# Tuning a nanobody against translation initiation factor 2 subunit beta

The target is translation initiation factor 2 subunit beta from Pyrobaculum aerophilum.

Target sequence: MDSEYAALLERAYKLVAPKAQRRAEIPKIEVENMPRKTIIPNFGQIAKRLNRDVYFMAKFFQKELAVPGTLEGDVFTLHGEKSPKVVEAVYDRFIRYYVVCPVCNSIDTELRKEGRIFIMRCLACGASTPVRPL

Starting nanobody, numbered sequentially rather than by an antibody scheme: QVQLVESGGGVVQPGRSLRLSCAASGFTSDYYWSGWYRQAPGKQRELVASIDDDTGYTNYADSVKGRFTISRDNSKNTMYLQMNSLKPEDTAVYYCARRRWDLEYYRLTKRYWGQGTQVTVSS

Modelled complex:
Amino acid sequence: MDSEYAALLERAYKLVAPKAQRRAEIPKIEVENMPRKTIIPNFGQIAKRLNRDVYFMAKFFQKELAVPGTLEGDVFTLHGEKSPKVVEAVYDRFIRYYVVCPVCNSIDTELRKEGRIFIMRCLACGASTPVRPL
Amino acid sequence: QVQLVESGGGVVQPGRSLRLSCAASGFTSDYYWSGWYRQAPGKQRELVASIDDDTGYTNYADSVKGRFTISRDNSKNTMYLQMNSLKPEDTAVYYCARRRWDLEYYRLTKRYWGQGTQVTVSS
């Protein structure tokens, strides 16, 4: 293999692969808005895939959107009409606040309650970071 | 053209205090993670303290907990590191850094770095 060609392929892979892998690792949130309610049919599946407590995630959404919700299986229903853009913005904040390690960018993280606060423990780099309270 | 400019370094005796400043310009209104790093001669650059631009929450390296305090003044677009009870092992070049949140890829971008400011703790 031509060493110049191999070097070009490695540079291209380095620029693309981490970004493509990250998009595949974080599920897309599905939103169905209706008069007076908003349904997130894959809410429980997202929580499982991110290894997060579905009740912690539900409480965050209810607080940020200022409406109560009902969790039934994997389906989370907010008792208010919220646009997909507004729900997606809350989801983006959840990922930023509670999932991605600010030290190494890994999503292999967990939340642990220590006294009155939650600590994000990164399983990839070992960092412990206090997170925003609900 | 983004820019970070550190100031406030100097030579001090053990047990004294210094306050570092990092003035930021050219950054957008996007979310940023901000931090102070340090690098001693012959060693790798290490994170000392960080602050989340949105929530104000902080994190510290174990070696500086209880002695250093990171803070921000959003009206001046300036970040600070208050360094108390300084020790000879705190001697290093101190750098401020910022990372932008990339919504498309759900990750923090590469760090934007300042030029650094020297802190020397010796008797």

Every structure and outcome here is a computed prediction, not a lab measurement.

## Step 1: Arg99Leu and Tyr106Arg

Both substitutions fall in the binder's CDR3 loop. The starting design has no reliable placement on the target, so the old contacts are unknown. Set against the start, the variant is predicted to bind more weakly. It too fails to settle, leaving no contacts to explain why, and the start remains the current lead.

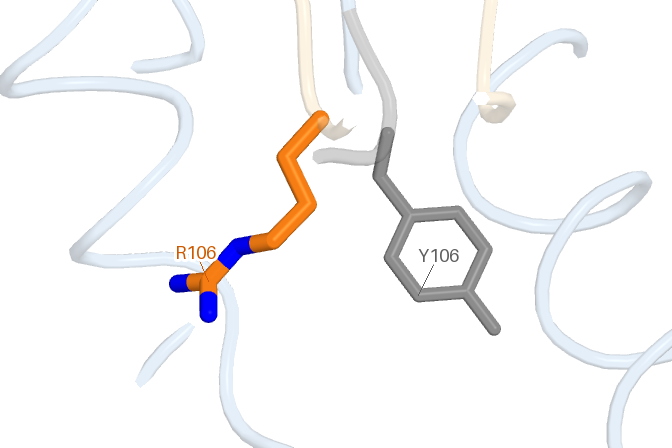
Tyr106Arg, with the old binder overlaid on the new pose, the old side chain gray, the new one orange, and no target residue (otherwise blue) near enough to draw. Only one of the repeated predictions is pictured each time, with dashes for its possible hydrogen bonds; the text counts only contacts that most of the models share.

## Step 2: Leu103Pro

Proline replaces CDR3's Leu103, whose partners are likewise unknown. For predicted binding, Leu103Pro is beneficial, and it joins the current lead. The binder now has a defined placement, though Pro103 only grazes target Asp92. Proline restricts the backbone, so it may help by shaping the loop.

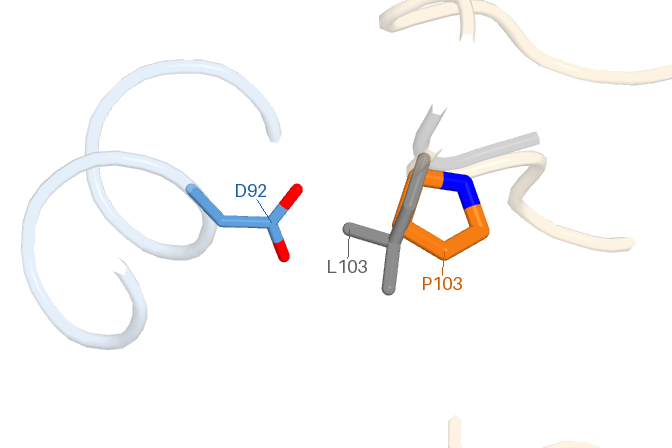
Leu103Pro beside target Asp92.

## Step 3: Tyr106Gly and Leu108Tyr

In CDR3, Tyr106 rests against target Arg22, Ile26, Asp92 and Ile95, while Leu108 lies on target Pro102. They also make backbone hydrogen bonds to target Arg22 and Asn105, respectively. The modelled double mutant looks like a large improvement and becomes the current lead.

Both hydrogen bonds survive, Gly106 gives up the packing, and Tyr108 additionally reaches target Val100. Binder Asp52 gains a salt bridge to target Arg96, and binder Asp54 settles against that arginine. The new ring may cover more nonpolar surface while glycine lets the loop reseat, but this step cannot separate the two.

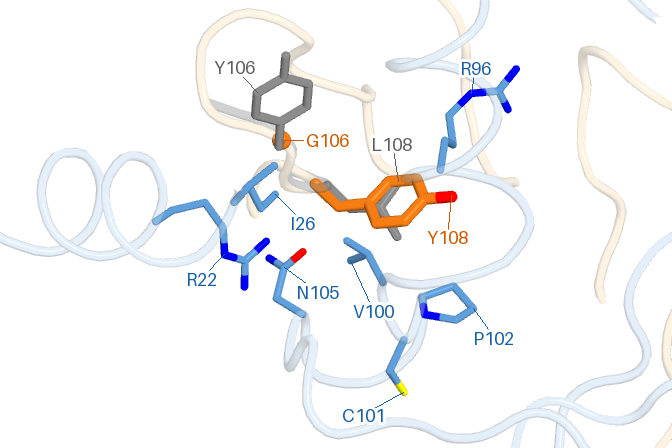
Tyr106Gly and Leu108Tyr with target Arg22, Ile26, Arg96, Val100, Pro102 and Asn105.

## Step 4: Trp101Glu

CDR3's Trp101 hydrogen bonds to target Asp92 and nestles among Asp92, Ile95, Arg96 and Val100. After Trp101Glu, the binder is expected to hold on far more loosely than the current lead does. No dependable pose remains, probably because glutamate removes a broad ring from the target helix and brings negative charge toward its Asp92.

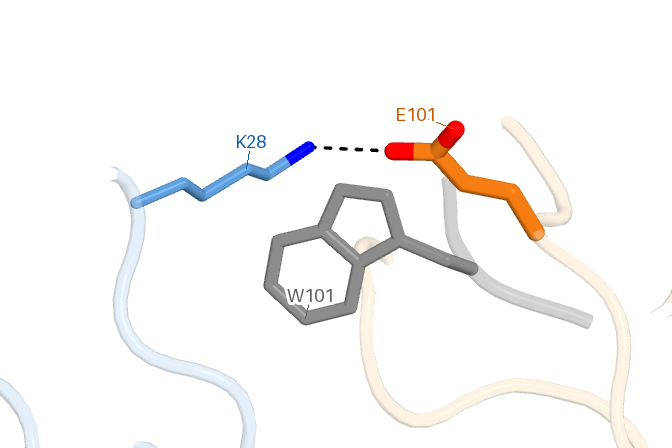
Trp101Glu near target Lys28, with the old binder overlaid on the new pose.

## Step 5: Pro103Leu

Binder Pro103, which skims target Asp92, reverts to leucine. So, the variant versus the current lead: the variant is predicted to bind more weakly. Leu103 sits more snugly on Asp92 and some contacts appear elsewhere, but binder Tyr31 and Asp54 lose their packing against target Arg96, and binder Trp33 leaves target Pro102. Loop shape seems to matter more here than local packing.

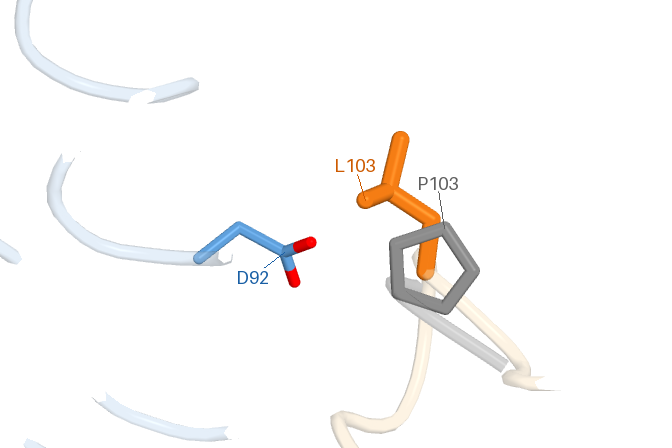
Pro103Leu beside target Asp92.

## Step 6: Asp54Ile

In CDR2, Asp54 leans on target Arg96, forms a salt bridge with it, and hydrogen bonds to target Tyr97. For modelled binding, Asp54Ile is highly detrimental. The binder's placement becomes uncertain, plausibly because isoleucine's hydrocarbon side chain can supply neither polar interaction.

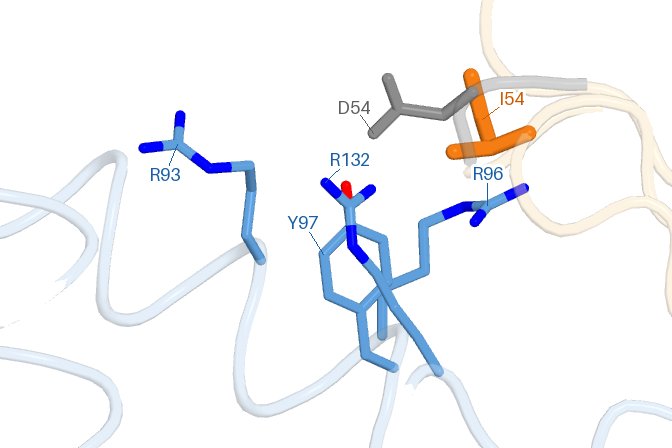
Asp54Ile with target Arg93, Arg96, Tyr97 and Arg132.

## Step 7: Tyr31Asp

CDR1's Tyr31 lies against target Arg96. Honestly, the Tyr31Asp mutant looks like a big setback in the prediction. Asp31 finds no steady partner. Binder Asp52 loses its salt bridge to Arg96, and binder Asp54 loses its hydrogen bond to target Tyr97 while pairing with target Arg132. In this background, the substitution appears to disturb CDR2's polar network.

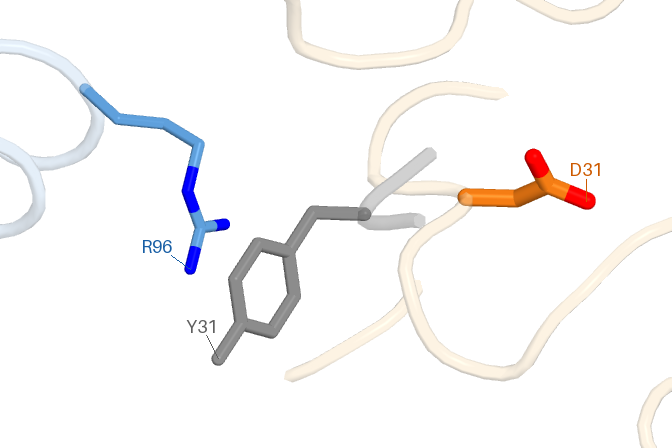
Tyr31Asp beside target Arg96.

## Step 8: Thr58Met and Tyr105Trp

CDR2's Thr58 brushes target Pro130, and CDR3's Tyr105 rests on target Lys19 and Arg23. With both substitutions, the computed grip is looser than the current lead's. Met58 stays marginal, Trp105 keeps Arg23 but loses Lys19, and binder Asp54 stops packing against target Arg96. The larger ring may fit this target loop poorly, though either change could be responsible.

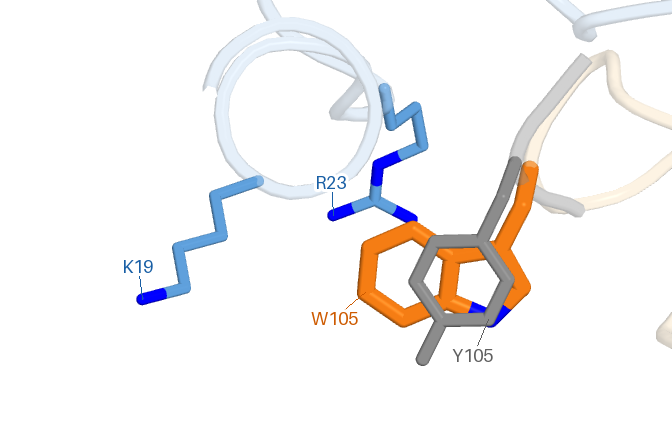
Tyr105Trp with target Lys19 and Arg23.

## Step 9: Trp101Gln

Glutamine now replaces binder Trp101, the ring spanning target Asp92, Ile95, Arg96 and Val100. Against the current lead, the variant's predicted binding is far weaker, and no clear pose emerges. Since glutamine is neutral, losing the ring explains both substitutions at this position better than charge repulsion does.

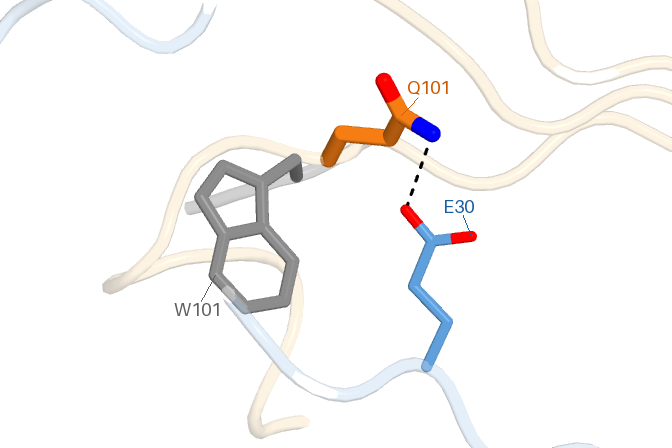
Trp101Gln near target Glu30, with the old binder overlaid on the new pose.

## Step 10: Arg99Asn

CDR3's Arg99 hydrogen bonds to the backbone of target Pro102 and Val103. For binding to the target, Arg99Asn is predicted to be detrimental. Asn99 keeps only the Pro102 bond, and the binder shifts, bringing its Val2 and Thr28 against the target's N-terminal stretch. Asparagine probably lacks the reach to hold both backbone sites.

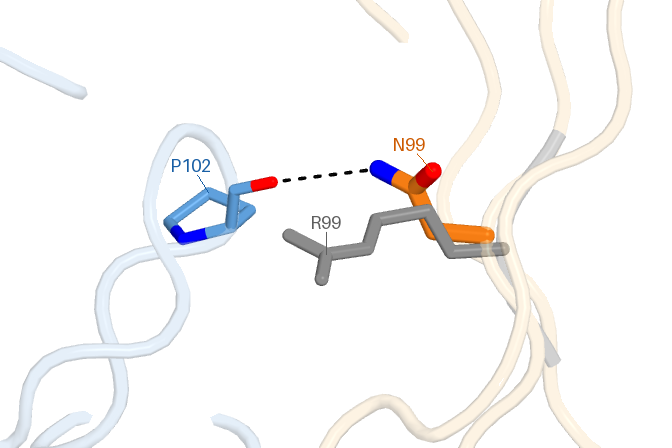
Arg99Asn near target Pro102, with the old binder overlaid on the new pose.

## Step 11: Asp54Trp and Tyr108Glu

Binder Asp54 engages target Arg96 and Tyr97, while binder Tyr108 covers target Val100 and Pro102. As modelled, this mutant looks like a long slide backward. It has no trustworthy placement. Removing a salt bridge and putting charge on a nonpolar patch could each hurt, and their shares are unknown.

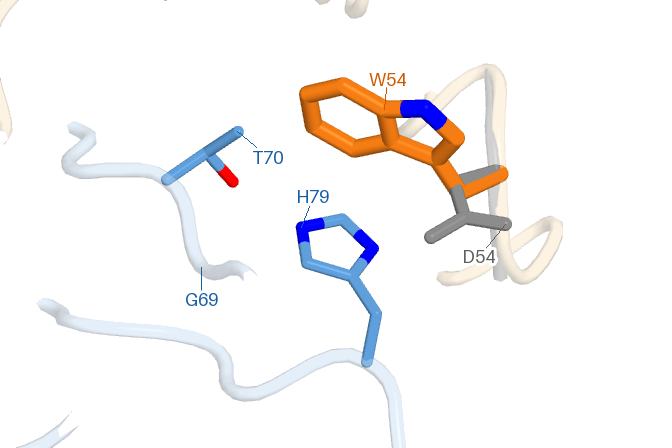
Asp54Trp near target Gly69, Thr70 and His79, with the old binder overlaid on the new pose.

## Step 12: Tyr57Glu

CDR2's Tyr57 lies along target Pro130, Val131, Arg132 and Pro133. After Tyr57Glu, the binder is predicted to hold on much more loosely than the current lead does, and its position is unresolved. Despite the arginine, this stretch seems to prefer a flat ring to an opposite charge.

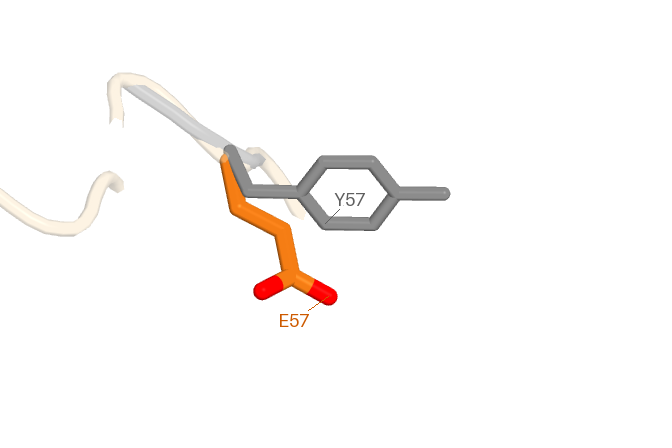
Tyr57Glu, with the old binder overlaid on the new pose and no target residue near enough to draw.

## Step 13: Trp33Tyr

CDR1's Trp33 sits on target Pro102. So, Trp33Tyr versus the current lead: the variant is predicted to bind tighter, and it takes over. Tyr33 touches the same proline. The smaller ring may fit more comfortably, but the contacts don't explain the gain.

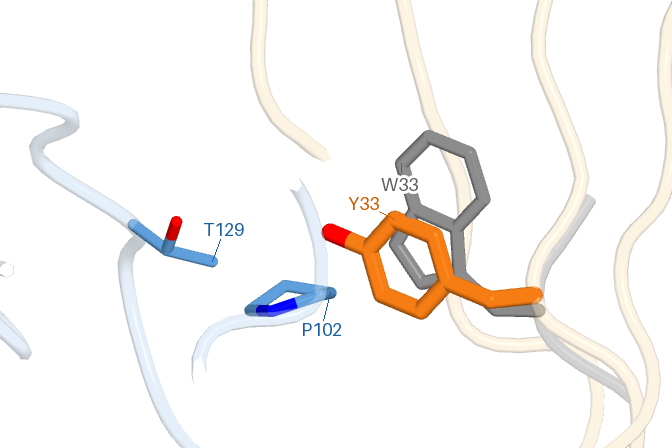
Trp33Tyr with target Pro102 and Thr129.

## Step 14: Tyr33Trp and Pro103Tyr

Binder Tyr33 meets target Pro102, and binder Pro103 now makes a backbone hydrogen bond to target Arg22. For computed binding, this pair is strongly detrimental. Trp33 keeps Pro102 and Tyr103 presses on target Asp92, but binder Asn59, Arg99 and Arg111 lose hydrogen bonds to the target backbone. Undoing step 13 likely accounts for some of the drop, and losing proline's constraint may add to it.

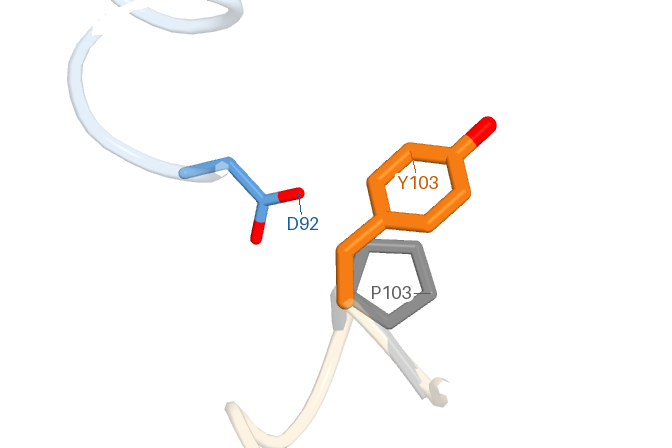
Pro103Tyr beside target Asp92.

## Step 15: Tyr31Met

Methionine replaces binder Tyr31, which still rests on target Arg96. The mutant looks like a step backward in predicted binding. Met31 keeps that contact, but binder Asp54 no longer packs against the arginine. A flexible chain may position Arg96 differently.

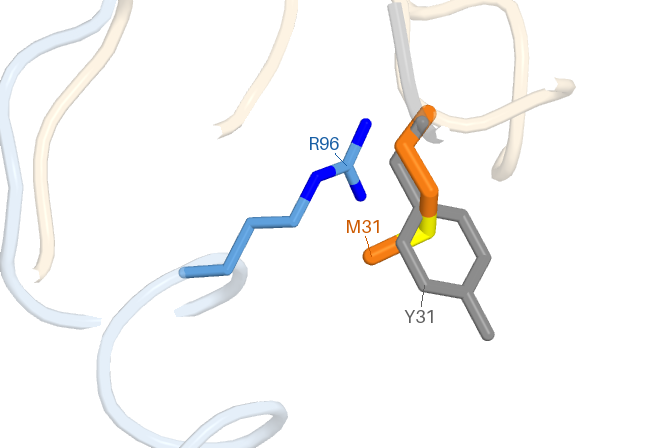
Tyr31Met beside target Arg96.

## Step 16: Arg107Glu

CDR3's Arg107 only just reaches target Arg23 and Asn105. After Arg107Glu, the binder is expected to hold on about as tightly as the current lead, which stays in place. Glu107 forms salt bridges with target Lys19 and Arg22, while binder Asp102 and Glu104 pair with target Lys19 and Arg23. Such pairs may barely repay the cost of shedding water and ordering a loop.

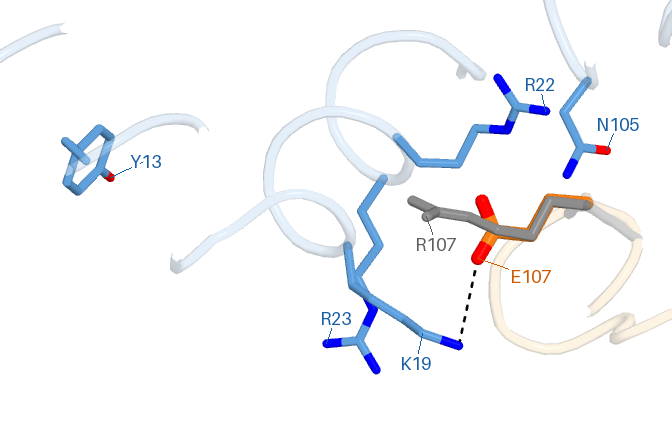
Arg107Glu with target Tyr13, Lys19, Arg22, Arg23 and Asn105.

## Step 17: Tyr31Asp

Binder Tyr31, against target Arg96, again becomes aspartate, now with Tyr33 in the binder. The variant and the current lead are predicted to bind about the same, so Tyr31 stays. Asp31 merely grazes Arg96, while binder Glu104 gains a salt bridge to target Arg23. The contrast with step 7 suggests that what position 31 tolerates depends on residue 33.

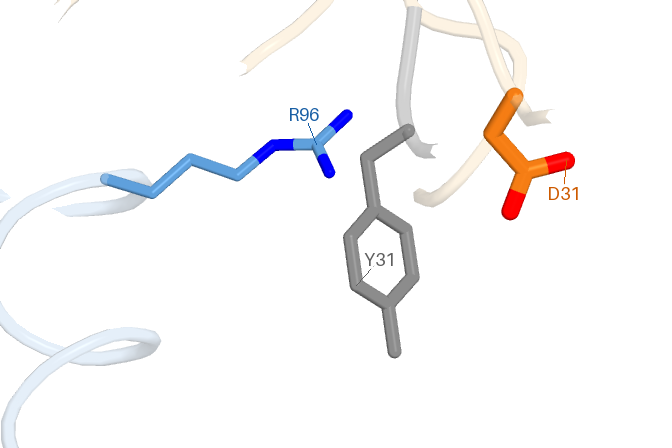
Tyr31Asp beside target Arg96.

## Step 18: Tyr108Leu

Binder Tyr108 covers target Val100 and Pro102 and makes a backbone hydrogen bond to target Asn105. For predicted binding, returning to leucine is severely detrimental, and no convincing pose survives. This isolates Tyr108 as important in the current lead, probably for its broader coverage. Gly106's own contribution remains untested.

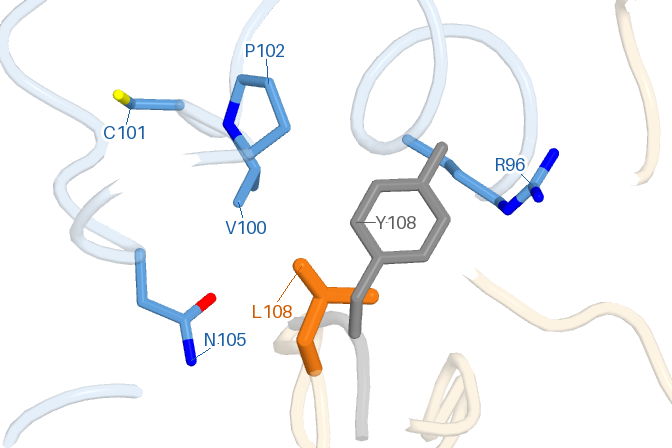
Tyr108Leu with target Arg96, Val100, Cys101, Pro102 and Asn105.

## What this target wants

The best design comes from step 13. It carries Trp33Tyr, Leu103Pro, Tyr106Gly and Leu108Tyr, has a confidently modelled interface, and is predicted to bind far better than the start.

Final sequence: QVQLVESGGGVVQPGRSLRLSCAASGFTSDYYYSGWYRQAPGKQRELVASIDDDTGYTNYADSVKGRFTISRDNSKNTMYLQMNSLKPEDTAVYYCARRRWDPEYGRYTKRYWGQGTQVTVSS

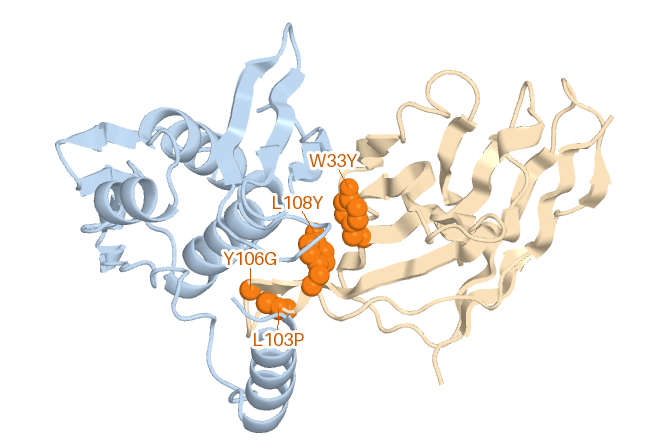
The final complex, with the target pale blue, the binder pale orange, and side chains that differ from the start as orange spheres.

The predictions favor aromatic rings at the binder's main anchors: Trp101 on the target surface from Asp92 to Val100, Tyr108 over target Val100 and Pro102, and Tyr57 along target Val131 to Pro133. At binder position 33, they prefer tyrosine to tryptophan against target Pro102.

They also favor well-placed polar groups, with binder Asp52 and Asp54 pairing with target Arg96 and the long binder Arg99 reaching the target backbone. Within CDR3, proline fares best of the residues tried at 103, and glycine is compatible at 106. In CDR1, tyrosine is the most dependable choice tried at 31.

The changes to avoid, by these predictions, are trading anchor rings for polar or smaller side chains, making binder position 54 hydrophobic, and shortening binder Arg99. Extra salt bridges to the target's basic loop from Lys19 to Arg23 bring no computed advantage.